Design review of a minibinder against NADPH-dependent F420 reductase

The target is an NADPH-dependent F420 reductase from Actinomycetes. Its site is an exposed strand, with neighbouring helices and loops, against which a 64-residue minibinder lays its own second strand.

Target sequence: MPGLNPVDSDSLAEQIQRALPGTKVVKTFCTQEQETVIDPGHIGGGDHTMFVSGDHHGAKQTAIGLLHEYGWSDVIDLGGLGNARAQEMYAHLHTAIGLALGGMGTHFGVKIVRSQDR

Starting binder: QSARELAKEVGLAVLLPGDSVEEAVKKYPGPEIQIVADGYEYDPESNERFIRRIAEKLAERKSN

Computed backbone of the complex, before any changes:
Amino acid sequence: MPGLNPVDSDSLAEQIQRALPGTKVVKTFCTQEQETVIDPGHIGGGDHTMFVSGDHHGAKQTAIGLLHEYGWSDVIDLGGLGNARAQEMYAHLHTAIGLALGGMGTHFGVKIVRSQDR
Amino acid sequence: QSARELAKEVGLAVLLPGDSVEEAVKKYPGPEIQIVADGYEYDPESNERFIRRIAEKLAERKSN
């Protein structure tokens, strides 16, 4: 189980942003196994969801464009960089799901099903 | 050029379990854009491929 530090009221991404005030920090690529981030199509034909958080619109659009190039079609902009906390906290849930499904290294994707998706 | 060296040039930070903010800032003194991702695995080959593919795409965008 990966450790989280910090939780609740701060995030690693926010700490990096404070340490580098002239840099446009974007938190993404973190709610999925690394090989799936760069090739989402190998699970469910790519029909699952990725997230971005950041305080700089242009930087988020750059990250979203890169995700699209890898084959992500469902990318949710969570808003400001404070929502990096949610992405970082998901690591515990992701690990728990993987263990329940068959152990470390089990491949799966998470899809946000909305009311308009049928 | 190693994947980590390319990542430094293009503003990509991949944080591994146990990394600190101080280490991240030293490894990735990001220029304009810094993408912060979490690494889940200690598999060096998987991490290298991940870092390289993202860093290469970022480099393409910066070279426009």

All structures and binding effects here are computed, reflecting how a model judges the interface, and none is measured. Each mutant is made from the parent sequence, meaning the best binder so far.

The first mutant has lysine in place of Gln34 and tyrosine in place of Phe50. Binder Gln34 pairs its backbone with target Lys24 and Val26, while Phe50 rests against target Phe29, Gln34, Val37 and Ile38. The change is predicted to be affinity-neutral and is not kept. Lysine preserves the pairing and reaches target Leu20 and Thr23, but tyrosine retains only target Gln34, so gain and loss may cancel.

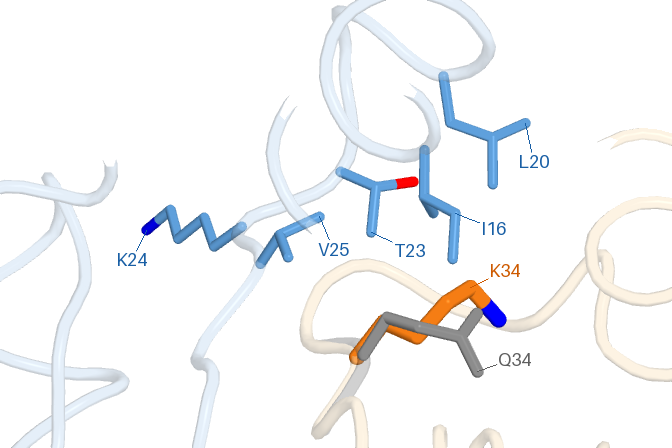
Lysine (orange) in place of binder Gln34 (gray), with target residues including Leu20, Thr23 and Lys24 in blue. Only one of the repeated predictions is pictured each time, with dashes for its possible hydrogen bonds; the text follows the consensus of the predictions, so the two can differ.

Next come asparagine in place of Ile33, which touches target Ala59 and Thr62, and aspartate in place of the strand-pairing Gln34. Together they are predicted to weaken binding, and no reliable pose emerges. Both new residues are poor strand formers, which may undermine the pairing.

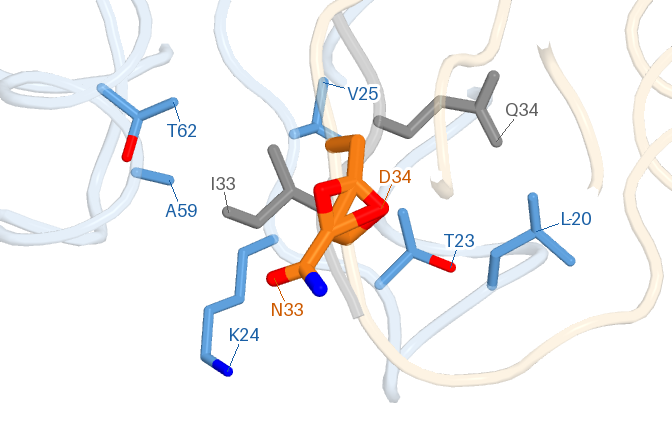
Asparagine and aspartate in place of binder Ile33 and Gln34, near target Thr23, Lys24, Ala59 and Thr62.

Tyrosine in place of Glu32 accompanies lysine in place of Arg49. The glutamate pairs through its backbone with target Lys24, and the arginine forms a salt bridge with target Glu35. This binder is expected to stick worse than the parent sequence. Its placement is uncertain, and the contacts cannot say which mutation is responsible.

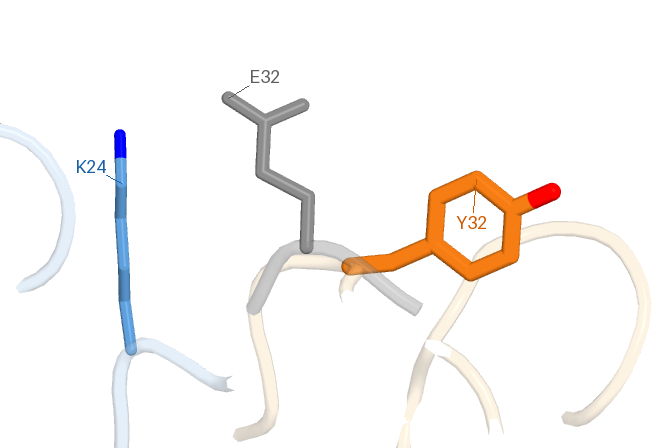
Tyrosine in place of binder Glu32, beside target Lys24.

Another mutant has glutamate in place of Gly39, which has no steady contact, and methionine in place of Tyr40, which lies against target Cys30, Ala91 and His94. The prediction is essentially no effect, and the parent stays. Glutamate only grazes target Cys30, while methionine meets target Gln32, Ala91 and His94, apparently standing in for the ring.

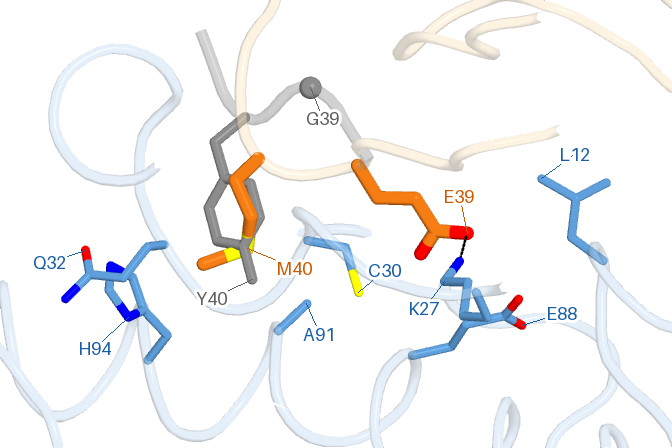
Glutamate and methionine in place of binder Gly39 and Tyr40, near target Cys30, Gln32, Ala91 and His94.

Four mutations come together: methionine in place of Leu15, aspartate in place of Pro31, and glutamine in place of both Ile33 and Ala37. On the target, the leucine touches Leu12 and Ile16, the proline Thr23, the isoleucine Ala59 and Thr62, and the alanine Phe29. Modelled binding parallels that of the parent sequence, which is retained. Methionine keeps the hydrophobic contacts, but the others merely brush the target, and the backbone bond to target Lys24 from binder Glu32 disappears. The contacts do not explain why this costs so little.

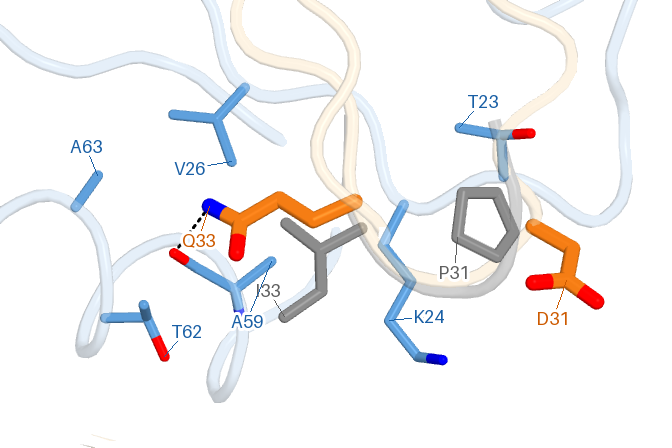
Aspartate and glutamine in place of binder Pro31 and Ile33, near target Thr23, Lys24, Val26 and Thr62.

Leucine in place of Ala37, beside target Phe29, is paired with tyrosine in place of Arg61, which bonds to the backbone of target Gly65 and bridges to target Glu69. The computed outcome is negative for binding, with no dependable pose. Tyrosine cannot form that salt bridge, a plausible cost, though leucine may contribute.

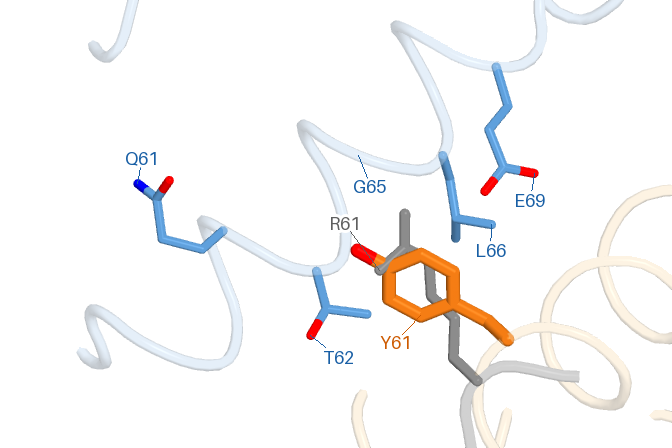
Tyrosine in place of binder Arg61, near target Gly65, Leu66 and Glu69.

The next mutant carries lysine in place of both Glu41, which has no steady partner, and Ile54, which sits against target Phe29 and Tyr70. This is predicted to be an affinity-reducing change, and the binder finds no settled position. A charge within that aromatic patch is the likelier cause.

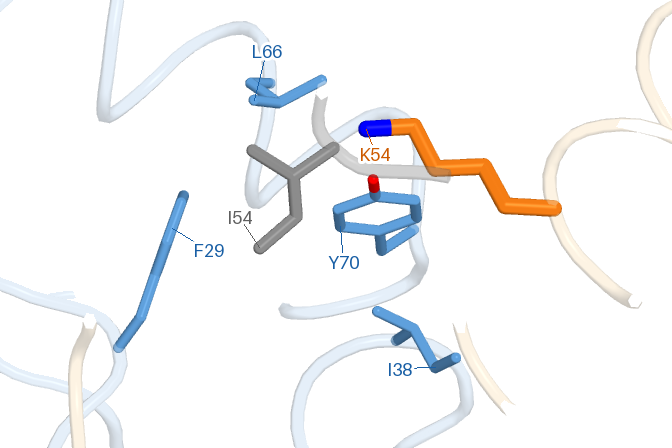
Lysine in place of binder Ile54, laid onto the parent's pose near target Phe29, Ile38, Leu66 and Tyr70.

Valine in place of Glu41 comes with glutamate in place of Lys57, which touches target Leu66 and Tyr70 and bridges to target Glu69. The pair leaves predicted binding about as it is and is not adopted. Valine makes no steady contact and glutamate keeps only target Tyr70, suggesting that this salt bridge is dispensable.

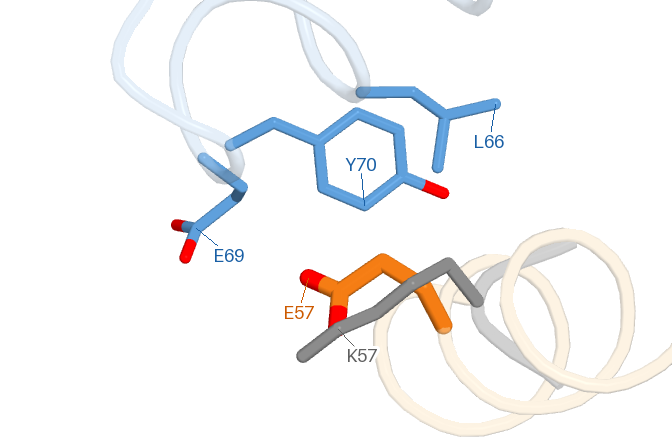
Glutamate in place of binder Lys57, near target Leu66, Glu69 and Tyr70.

Glutamate in place of Lys57 returns with proline in place of Ala37, the neighbour of target Phe29. This binder is expected to hold less well than the parent sequence, and its pose is unresolved. Since the glutamate is tolerated in the previous mutant, suspicion falls on proline, which lacks an amide hydrogen and can distort a strand.

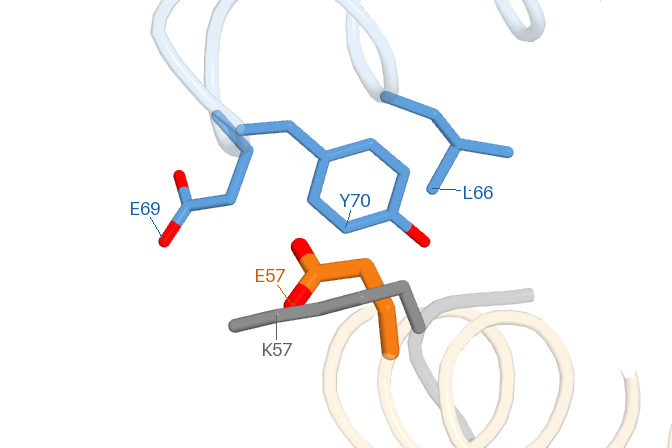
Glutamate in place of binder Lys57, with target Leu66, Glu69 and Tyr70.

Another mutant combines phenylalanine in place of Leu15, tryptophan in place of Glu32, aspartate in place of Val36 and serine in place of Phe50. The valine touches target Ile16 and Lys27 and pairs with target Val26, and the others make the contacts already described. The prediction is reduced binding, without a trustworthy pose. Burying aspartate and removing the ring at binder position 50 are both plausible causes.

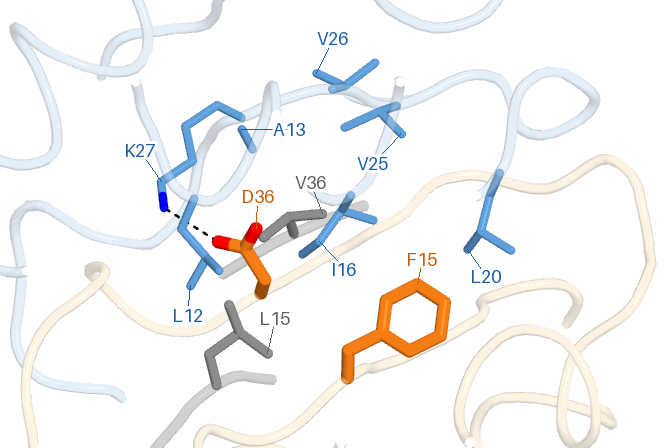
Aspartate and phenylalanine in place of binder Val36 and Leu15, near target Leu12, Ile16, Val26 and Lys27.

Proline in place of Leu15 and tyrosine in place of Phe50 alter the residues facing target Ile16 and Phe29, respectively. In modelled binding the mutant underperforms the parent sequence, and it cannot be placed reliably. The tyrosine is tolerated in the first mutant, so proline probably disturbs the binder's first strand.

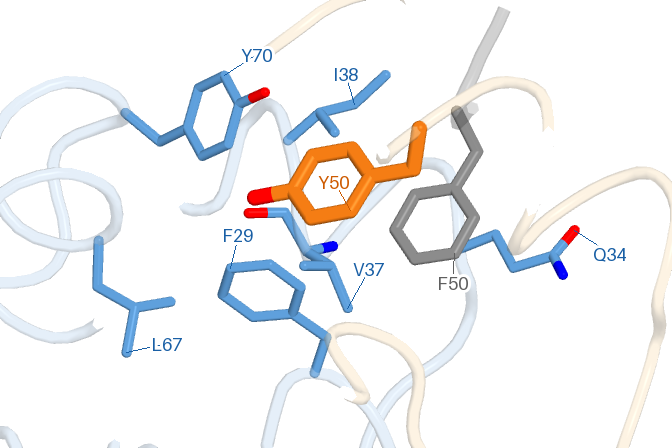
Tyrosine in place of binder Phe50, laid onto the parent's pose near target Phe29, Gln34, Val37 and Ile38.

Isoleucine in place of Val21, which touches target Gln15 and Ile16, comes with threonine in place of Phe50. The computed result is negative for binding, and no clear pose forms. Threonine may be too small and polar to cover target Phe29, Val37 and Ile38 as the ring does.

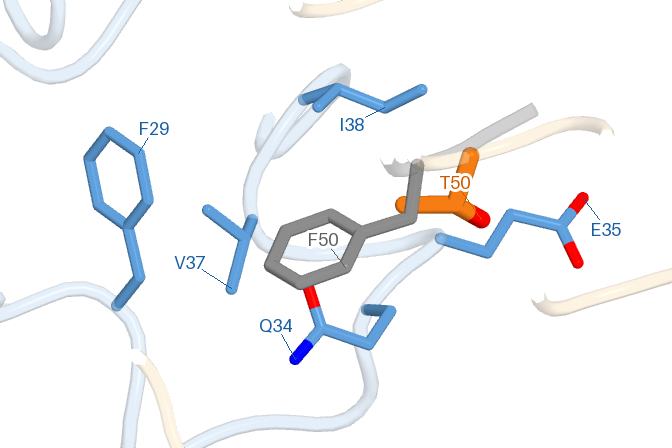
Threonine in place of binder Phe50, near target Phe29, Val37 and Ile38.

Next are valine in place of the strand-pairing Gln34 and proline in place of Glu41, a loop residue without steady contacts. The change is predicted to be strongly affinity-enhancing, and this mutant becomes the parent sequence. Valine keeps the pairing and adds contact with target Thr23. The backbones of binder Gly39, Tyr40 and Pro41 now hydrogen-bond to target Gln34, while binder Asp38 bonds to the backbone of target Thr31 and escapes the like charge of target Glu88. Valine may steady the strand and proline the loop, but their contributions cannot be separated.

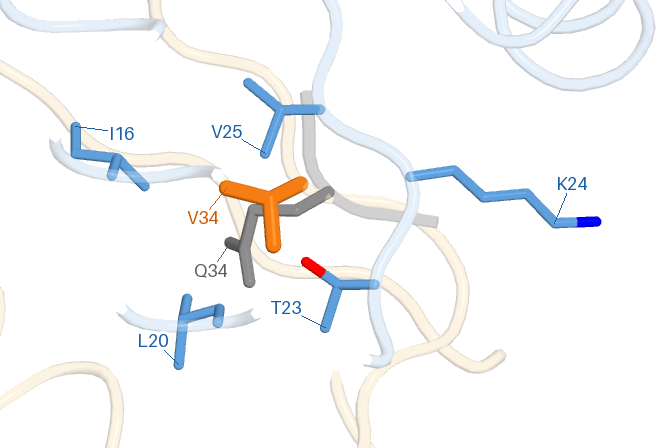
Valine in place of binder Gln34, near target Leu20, Thr23 and Lys24.

The following mutant has threonine in place of both Pro31 and Glu32, glutamine in place of Tyr40 and leucine in place of Phe50. The first two positions meet target Thr23 and Lys24, the tyrosine now touches target Gln32, Glu33 and His94, and the phenylalanine covers its usual patch. The set is predicted to weaken binding greatly, leaving no credible pose. Losing two aromatic rings may be the reason, though no mutation is isolated.

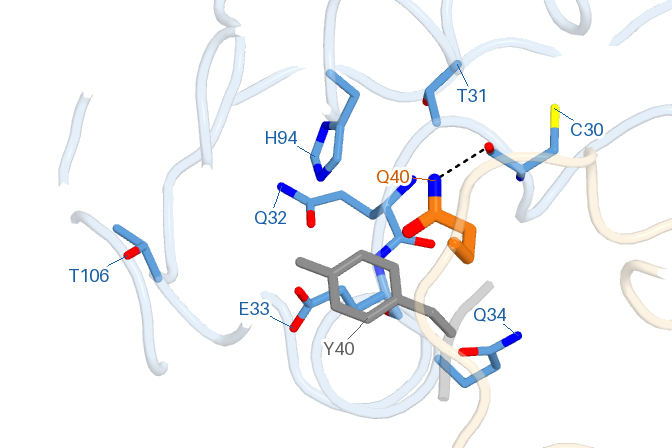
Glutamine in place of binder Tyr40, near target Gln32, Glu33, Gln34 and His94.

Leucine in place of Val34, which touches target Thr23, joins methionine in place of Arg53, which contacts target Ile38 and Tyr70. This binder is expected to stick far worse than the parent sequence. Leucine keeps the strand pairing but loses target Thr23, and methionine keeps only target Ile38. Valine's branching near the backbone may suit the strand better, though losing arginine could matter as much.

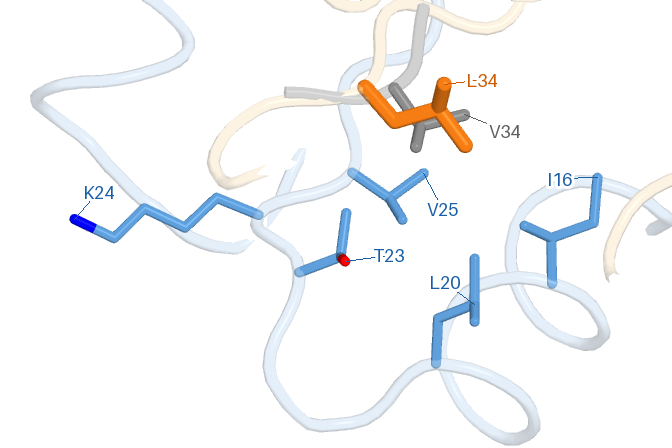
Leucine in place of binder Val34, near target Leu20, Thr23 and Lys24.

Phenylalanine in place of Leu15 is now combined with isoleucine in place of Val21. In this parent, the leucine touches target Ile16 and the valine only skims target Ile16 and Ala19. The prediction is enhanced binding, and both are carried forward. Phenylalanine stays on target Ile16, while isoleucine settles against target Leu12, Gln15 and Ile16, probably filling the space along that helix. Both appear earlier in mutants predicted to bind worse, but those have a different parent and lack binder Phe50.

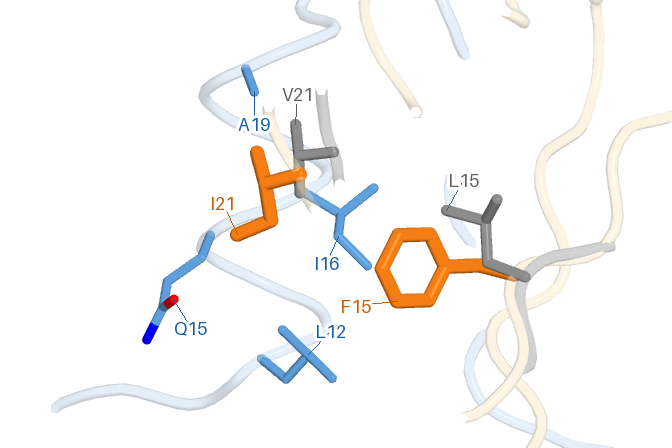
Phenylalanine and isoleucine in place of binder Leu15 and Val21, near target Leu12, Gln15, Ile16 and Ala19.

Another mutant has leucine in place of Ala24, alanine in place of Pro31, lysine in place of Ala37 and glutamate in place of Tyr42. Of the old residues, Ala24 has no steady contact, Pro31 touches target Thr23, Ala37 touches target Phe29 and Tyr42 grazes target Pro2. In modelled binding the mutant outperforms the parent sequence, and it is kept. Leucine reaches target Leu20, and alanine's backbone bonds to target Thr23. Lysine lies along target Phe29 and Gln34 and bonds to the backbone of target Gln32, while glutamate bonds to that of target Gln34. Together these gains seem to outweigh some lost loop bonds and the return of binder Asp38 toward target Glu88.

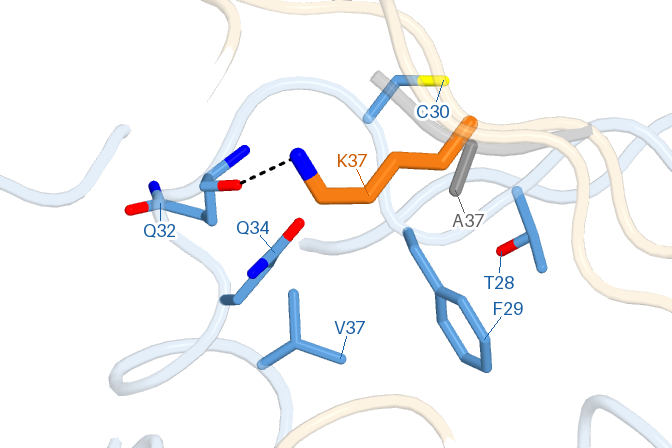
Lysine in place of binder Ala37, near target Phe29, Gln32 and Gln34.

This mutant is the best design overall, with a confidently modelled interface and far better predicted binding than the start. It carries Phe15, Ile21, Leu24, Ala31, Val34, Lys37, Pro41 and Glu42.

Final binder: QSARELAKEVGLAVFLPGDSIEELVKKYPGAEIVIVKDGYPEDPESNERFIRRIAEKLAERKSN

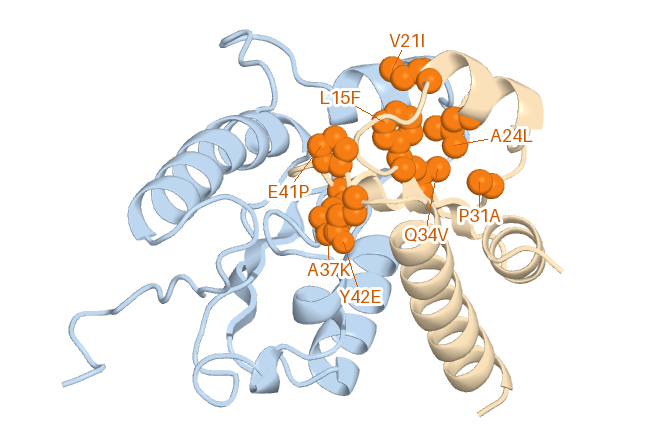
The final complex, with the target pale blue, the binder pale orange and side chains that differ from the start as orange spheres.

The predictions favor a binder whose positions 32, 34 and 36 pair backbone to backbone with target Lys24, Val26 and Thr28, with valine at 34 and 36. On one side, they favor substantial hydrophobic residues at binder positions 15, 21 and 24, covering target Leu12, Ile16 and Leu20. On the other, they favor binder Phe50 and Ile54 against the patch formed by target Phe29, Val37, Ile38 and Tyr70, with arginines retained at 49, 53 and 61. Binder Lys37, Pro41 and Glu42 accompany useful hydrogen bonding around target Gln32 and Gln34.

Because the mutations come in groups, the cautions are inferences. The predictions argue against proline within the binder's strands, aspartate at 34 or 36, a charge at 54 and smaller, nonaromatic residues at 50. Every mutant replacing binder Glu32 also fares worse, so that residue is best retained.